How can a small helical protein grip a surface where aromatic rings and prolines lie among charged side chains and exposed backbone? That is the problem posed by this site on the Ubiquitin 3 binding protein But2 C-terminal domain-containing protein, approached here with a 93-residue minibinder. All structures and binding outcomes here are computed predictions, not assay results.

Target: MYLKSLLLTTSLLAGAASALPTAQDLSARALCTPQDHSGFTVRINSTDDLNDKIVSISGDVVGVDLPTTDSVIWPYSDGKKIFMPGPGYKYLIPGYLYSTTTEVTACGKQLKFSKDLPTTGVAETDVFTTSCDLQGTFYLAVEYDWSWKACPRVGGDGWTIHRDATREGCRDVKLKMIYGPPV

Starting binder: MAAGLTPAERRAAREEYFEEKLILFLAMLERADAKHARRLGRKPRRFTPKARKAIRQFKEAYEELLDSDDFEEALEEAMEELFEDFVEELEAE

Backbone model:
């Protein structure tokens, strides 16, 4: 745990320079150091009408345009975990990728937050990373892959957030991280 | 119950508990400042001198309580007290 050593002004930690291919090395690695222990909100980044919608939560359902919402999500990161404070700041609510089986399904893996991890299916918690573009915008990623899907919510209105979903109607999105409180 | 933890195992468990509480404490401080900043029409701040003081005091409390019999309760009480002091300082702005 590195909590004790870097509470103030997380510096950009420049990575070592690697081979210098021109177009293939588009990552701004010196700008991609996540700000652990700082809260961030999430907005959809896409080329369609979902762009810039703020991600919210209702129960354990994370998405946009949900018919009801408990709040905008405002997660914190530590290493490869993301979480939100629970009521009264008594515990952390983990974020995770959920799938009902170990087999690949059309729904892929769904982004969720809940106090207790599910006892059936698969929940992956230590997989969240940060990637960034050439402009220095941060994106929530899984093992450094920033490709997500926004899928029509099953059984209702709105969209839910998934990895590797192949279901019809799902759209390619990124999850833009905006450090600081909700506006 | 079978034999308890060794002193080293207990210390490690307490460190893990503290690390979770420290993350929660940081969230509490940031959210309190954001609420106060909204009321005043100023930008939210992180790691201000007052926040850094509260964080330092919480770490000091952890070190003082580490070997106590009531570690978890005492640490949570310290966390709440330090948070209340921070809020009072914010409201004095």
């Amino acid at each position: 745990m590195y909590l004790k050593s870097l509470l103030l002004t997380t510096s950009l930690l420049a990575g070592a320079a690697s081979a210098l291919p021109t177009a293939q090395d588009l990552s701004a690695r010196a700008l991609c150091t996540p700000q652990d222990h700082s809260g961030f909100t999430v907005r959809i980044n896409s080329t369609d009408d979902l762009n810039d919608k703020i991600v919210s939560i209702s129960g354990d359902v994370v998405g946009v345009d949900l018919p009801t919402t408990d709040s905008v999500i405002w997660p914190y990161s530590d290493g490869k975990k993301i979480f939100m404070p629970g009521p009264g700041y008594k515990y952390l609510i983990p974020g995770y990728l959920y799938s009902t089986t170990t087999e690949v399904t059309a729904c892929g893996k769904q982004l969720k937050f809940s106090k207790d991890l599910p006892t059936t299916g698969v929940a992956e918690t230590d997989v969240f990373t940060t990637s960034c573009d050439l402009q220095g915008t941060f994106y929530l990623a899984v093992e450094y892959d920033w490709s997500w899907k926004a899928c029509p919510r099953v059984g209702g209105d709105g969209w839910t957030i998934h990895r590797d979903a192949t279901r019809e109607g799902c759209r390619d999105v990124k999850l833009k991280m905006i450090y600081g409180p909700p506006v | 119950m079978a034999a308890g933890l060794t002193p080293a195992e207990r210390r490690a468990a307490r460190e893990e508990y503290f690390e979770e509480k420290l993350i929660l404490f940081l969230a509490m401080l940031e959210r309190a400042d954001a609420k106060h900043a909204r009321r005043l029409g100023r930008k939210p701040r992180r790691f201000t001198p007052k926040a850094r003081k509260a964080i330092r005091q919480f770490k000091e409390a952890y070190e003082e309580l580490l070997d106590s019999d009531d570690f978890e309760e005492a640490l949570e009480e310290a966390m709440e007290e330090l948070f209340e002091d921070f809020v009072e300082e914010l409201e004095a702005e």

Each round edits the working design, the best binder so far, and is judged against it.

## Round 1: Position 28

Q: Can we order Met28→Phe without expecting to lose binding?

A: No, predicted binding drops. Met28, on the binder's first helix, rests against target Tyr89. With phenylalanine, no reliable binding arrangement emerges, perhaps because a rigid ring adapts less readily than a flexible chain.

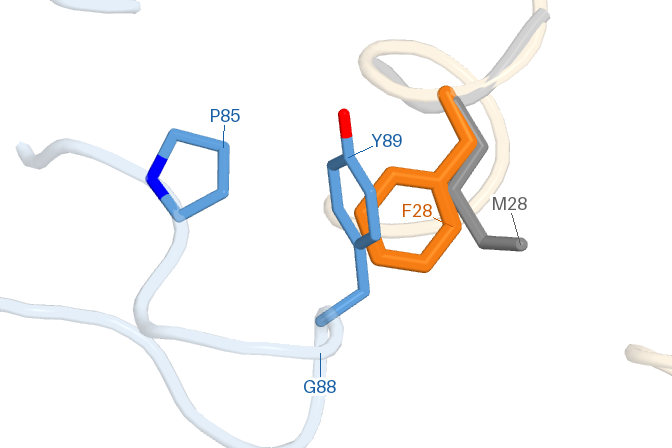
Met28→Phe overlaid on the earlier pose near target Pro85 and Tyr89, with the old side chain gray, the new orange and target residues blue. Here and below, any dashes link polar atoms that lie close in one sampled model; the discussion ignores those that don't recur across predictions.

## Round 2: Position 46

Q: Is predicted binding diminished in the Arg46→Tyr variant?

A: No; it is predicted to be greatly enhanced. In the binder's loop, arginine hydrogen-bonds to target Gln35 and Ser38. Tyrosine instead bonds to the backbone of target Tyr179 and lies against Gly180, where a flat ring plausibly fits well. The binder also shifts, its Ile23 and Ala27 gaining contacts while Arg31 and Pro44 lose some. Tyr46 joins the working design.

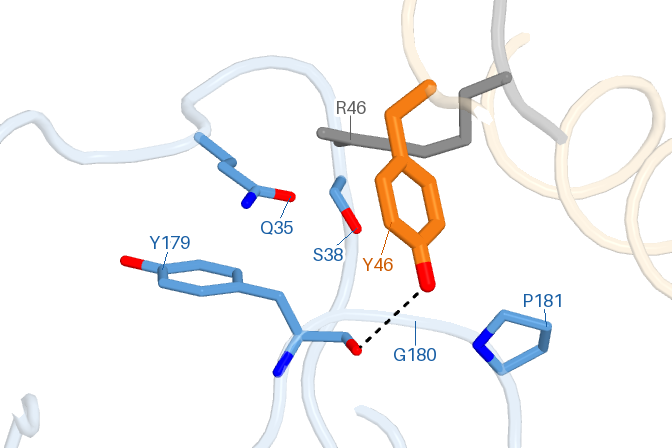
Arg46→Tyr beside target Gln35, Ser38, Tyr179 and Gly180.

## Round 3: Position 30

Q: Is modelled binding impaired by Glu30→Ala?

A: Yes, severely, the prediction says. Glu30, on the first helix, hydrogen-bonds to target Ser38, Tyr76 and the Gly39 backbone. Alanine's methyl group can make none of these bonds, which may be why the variant cannot be placed with confidence.

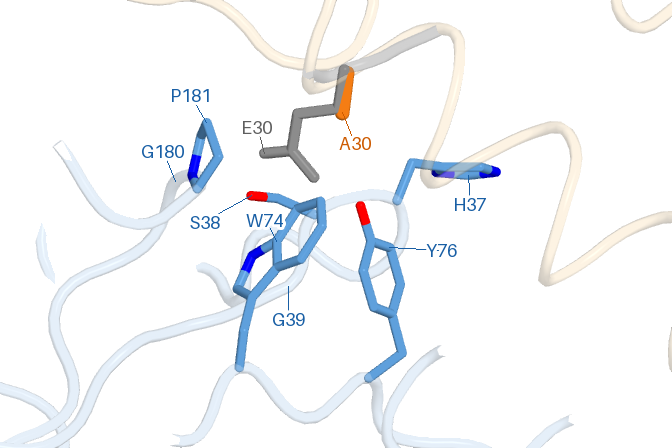
Glu30→Ala overlaid near target Ser38, Gly39 and Tyr76.

## Round 4: Positions 28 and 79

Q: Is predicted binding better after Met28→Arg/Met79→Ala, or not?

A: Better in the model, yes. Arg28 keeps methionine's contact with target Tyr89, while position 79, on the third helix, makes no consistent contact before or after. Binder Arg31 gains a hydrogen bond to the target's Trp74 backbone and contacts with Pro85 and Tyr89, though binder Ala27 loses some packing. A flexible cation may suit the tyrosine ring, but neither edit is tested alone. We keep both.

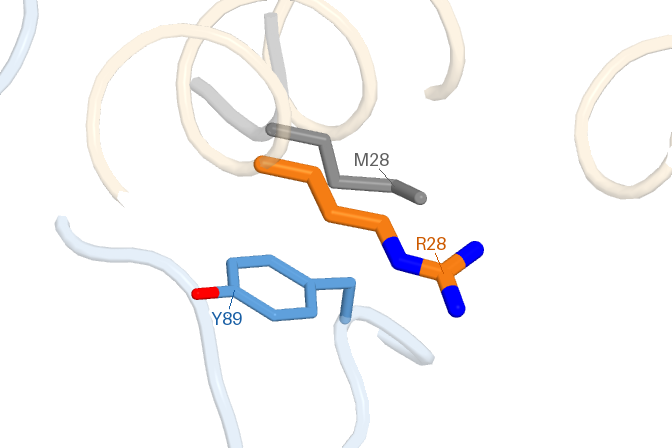
Met28→Arg beside target Tyr89.

## Round 5: Positions 21 and 47

Q: Could Lys21→Arg/Phe47→Asp boost predicted affinity?

A: Yes, a boost is expected. On the first helix, Lys21 hydrogen-bonds to the backbone of target Lys90; arginine, with its several donors, reaches the Tyr89 backbone too. In the loop, Phe47 leans on target His37, whereas aspartate only grazes it and Gln35. Binder Tyr46 gains packing against target Tyr179 and loses a bond to Gln35. The credit cannot be divided, and both edits carry forward.

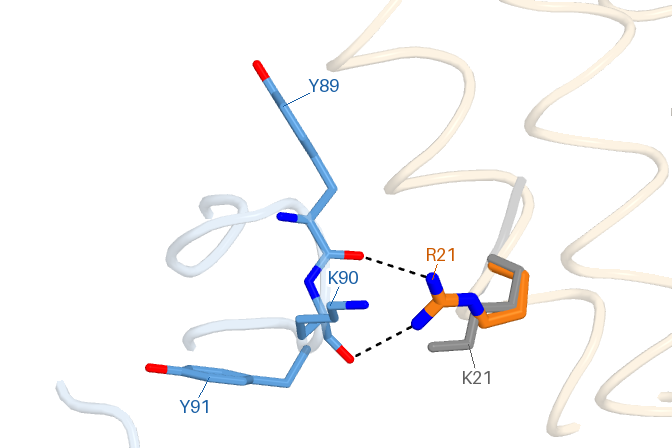
Lys21→Arg beside target Tyr89, Lys90 and Tyr91.

## Round 6: Position 52

Q: Can we order Arg52→Glu and expect binding to hold?

A: No, computed binding falls sharply. On the second helix, arginine merely brushes target His37, and glutamate brushes Lys90. Yet the binder moves, and its Arg21 and Arg31 lose hydrogen bonds. The charge reversal may be responsible, but such faint contacts do not explain the shift.

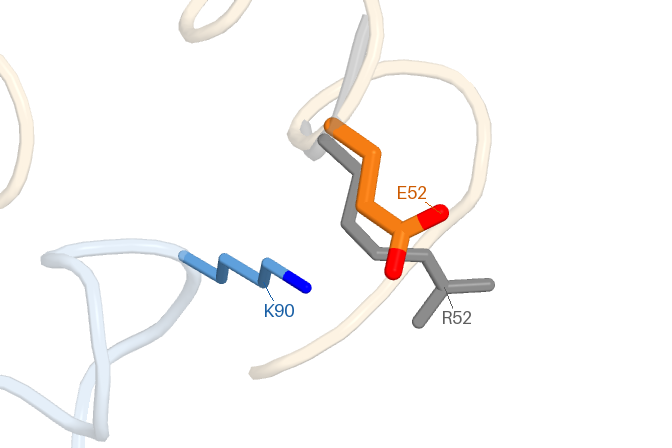
Arg52→Glu near target Lys90, with the old binder overlaid on the new pose.

## Round 7: Positions 26 and 27

Q: Is modelled binding diminished in the Leu26→Gln/Ala27→Lys variant?

A: Yes, greatly diminished in the prediction. On the first helix, Leu26 meets target His37, and Ala27 nestles against Tyr76 and Pro85. The variant yields no convincing complex. Lysine may be too long and charged for alanine's place, though losing leucine could also matter.

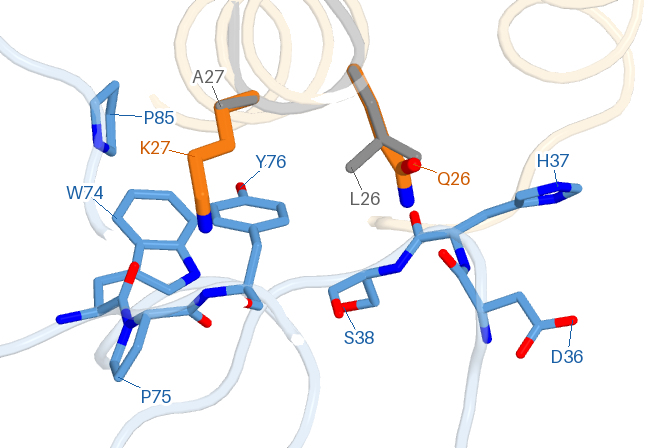
Leu26→Gln/Ala27→Lys overlaid near target His37, Tyr76 and Pro85.

## Round 8: Positions 23 and 45

Q: Is predicted binding impaired by Ile23→Met/Arg45→Leu?

A: Yes, it is computed to be weaker. Ile23, on the first helix, touches target Asp78, Phe83 and Leu92; methionine trades Phe83 for Tyr76. Loop position 45 gives up a glancing contact with target Pro181, and binder Arg31 loses its bond to target Tyr76. Isoleucine's branched shape may fit better, but the two edits are not separated.

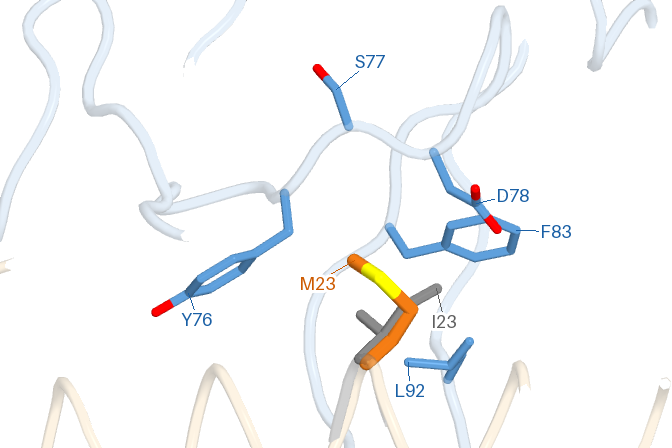
Ile23→Met among target Tyr76, Asp78, Phe83 and Leu92.

## Round 9: Position 34

Q: Could Ala34→Phe strengthen modelled binding?

A: No, a large reduction is predicted. Ala34, on the first helix, touches target Pro181, and phenylalanine adds Trp74 and Gly180. However, binder Tyr46 loses its packing against target Ser38 and Tyr179, suggesting that the new ring crowds it.

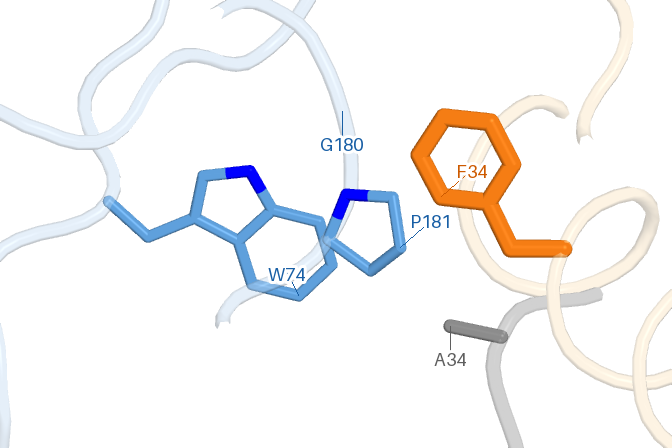
Ala34→Phe beside target Trp74, Gly180 and Pro181.

## Round 10: Position 46

Q: Can we order Tyr46→Arg with no expected loss of binding?

A: No, predicted binding drops steeply. Tyrosine lies against target Gln35, Ser38, Tyr179 and Gly180. Arginine hydrogen-bonds to Gln35 and the Tyr179 backbone but leaves Gly180, and binder Arg31 loses its bond to target Tyr76. The ring's fit seems worth more than those new bonds.

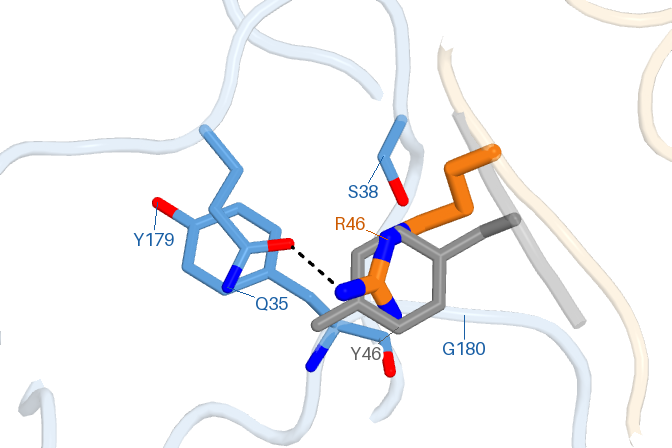
Tyr46→Arg beside target Gln35, Ser38, Tyr179 and Gly180.

## Round 11: Positions 44 and 46

Q: Is computed binding diminished in the Pro44→Arg/Tyr46→Asp variant?

A: Yes, a decline is predicted. In the loop, Pro44 touches target Pro181 and Val183, while arginine keeps only Pro181. Asp46 replaces tyrosine's broad contact with a light touch on target Gln35. Binder Arg31 loses hydrogen bonds, though Ala27 gains contacts that may soften the loss.

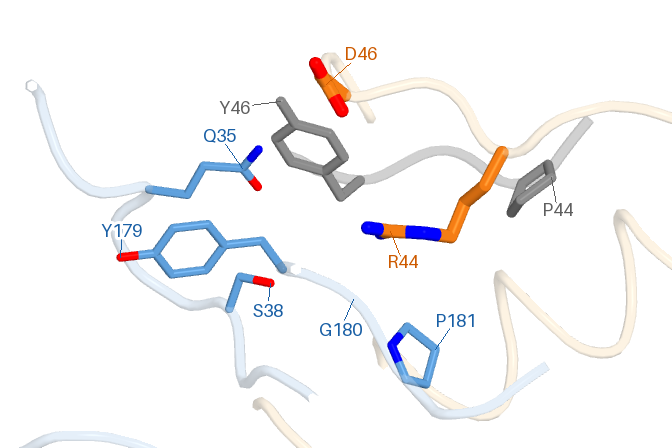
Pro44→Arg/Tyr46→Asp near target Gln35, Tyr179 and Pro181, with the old binder overlaid on the new pose.

## Round 12: Positions 21 and 47

Q: Does Arg21→Asp/Asp47→Ser impair predicted binding?

A: Yes, heavily, in the model. No dependable placement is found. Asp47 only skims the target, so suspicion falls on position 21, where aspartate cannot donate arginine's hydrogen bonds to the target's Tyr89 and Lys90 backbone. With paired edits, that remains an inference.

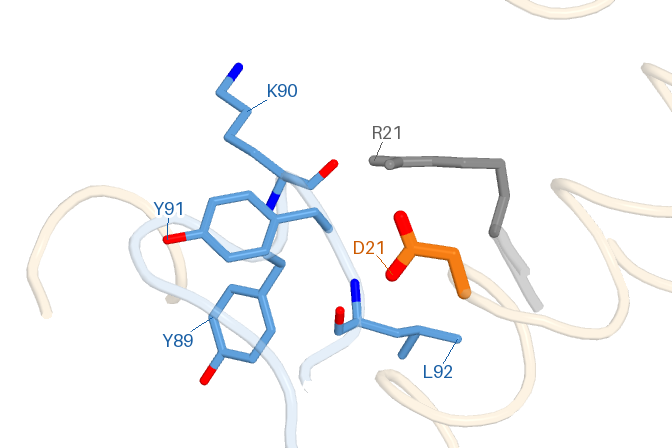
Arg21→Asp overlaid near target Tyr89 and Lys90.

## Round 13: Positions 21 and 30

Q: Is modelled binding better after Arg21→His/Glu30→His, or not?

A: It is predicted to be worse. His21 scarcely reaches target Lys90, losing arginine's backbone bonds. His30 still touches target Trp74 and bonds to Tyr76, but lets go of Ser38 and Gly39. Binder Arg31 also loses hydrogen bonds. Either edit could contribute.

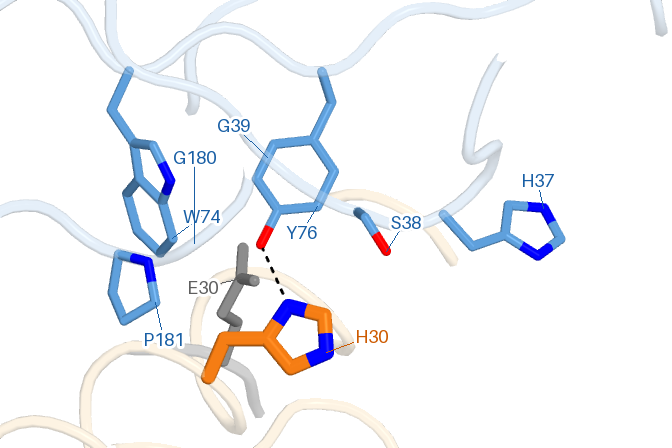
Glu30→His among target Ser38, Gly39, Trp74 and Tyr76.

## Round 14: Position 24

Q: Could Leu24→Phe raise predicted affinity?

A: No, it is expected to fall greatly. Leu24, on the first helix, sits among target Pro85, Tyr89, Tyr91 and Leu92. Phenylalanine leaves the binder's position unresolved, suggesting that this hydrophobic pocket has little room for a ring.

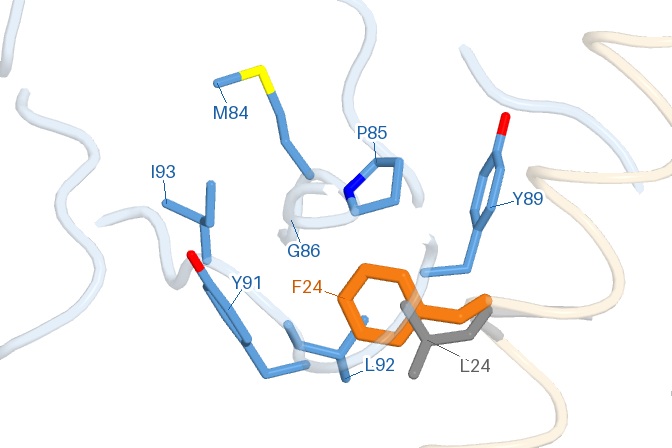
Leu24→Phe overlaid among target Pro85, Tyr89, Tyr91 and Leu92.

## Round 15: Position 30

Q: Can we order Glu30→Asp without expecting weaker binding?

A: Yes, predicted binding holds about steady. The shorter acid gives up target Ser38 and Gly39 but keeps the Trp74 contact and the Tyr76 hydrogen bond, which may therefore matter more. Target Pro181 gains contact with binder Tyr46 and loses it with Ala34. With no clear gain, the working design keeps glutamate.

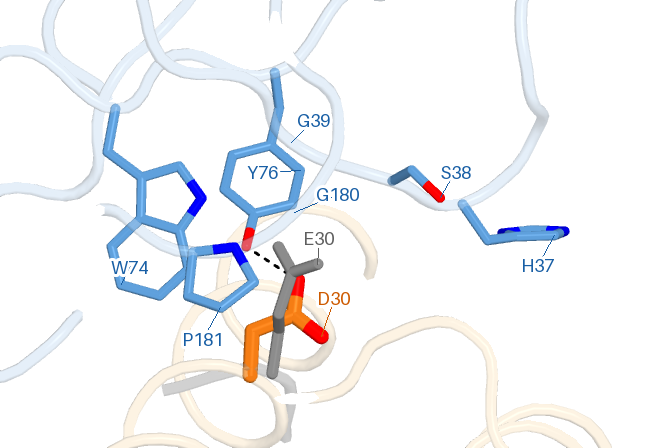
Glu30→Asp among target Ser38, Gly39, Trp74 and Tyr76.

## What the target wants

The best design carries Lys21→Arg/Met28→Arg/Arg46→Tyr/Phe47→Asp/Met79→Ala. It is predicted to bind far better than the start, with a confidently modelled interface.

Final binder: MAAGLTPAERRAAREEYFEERLILFLARLERADAKHARRLGRKPRYDTPKARKAIRQFKEAYEELLDSDDFEEALEEAAEELFEDFVEELEAE

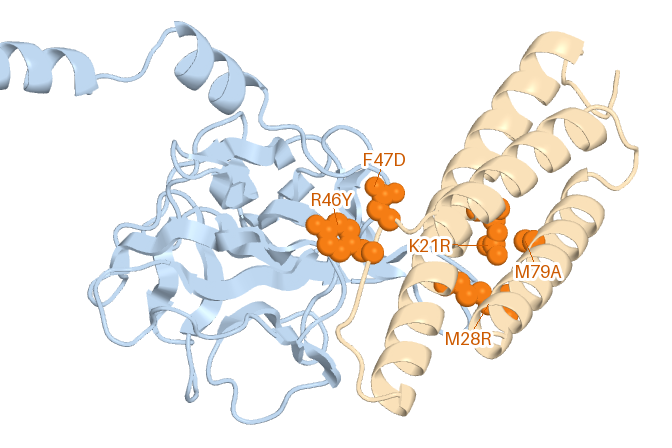
The final complex, with the target pale blue, the binder pale orange and side chains changed from the start as orange spheres.

The predictions favor a first helix with closely fitted aliphatic side chains: Ile23 against target Phe83 and Leu92, Leu24 in the pocket beside target Tyr89, Leu26 on target His37, and small alanines at 27 and 34. Around these, they favor Arg21 bonding to the target's backbone, a flexible chain such as arginine at 28, and an acid at 30 that joins binder Arg31 in engaging target Trp74 and Tyr76. In the loop, tyrosine at 46, against target Tyr179 and Gly180, gives the clearest single gain.

They disfavor phenylalanine at binder positions 24, 28 and 34, alanine at 30, and glutamate at 52, despite its marginal contact. Paired edits also caution against lysine at 27 and against aspartate or histidine at 21.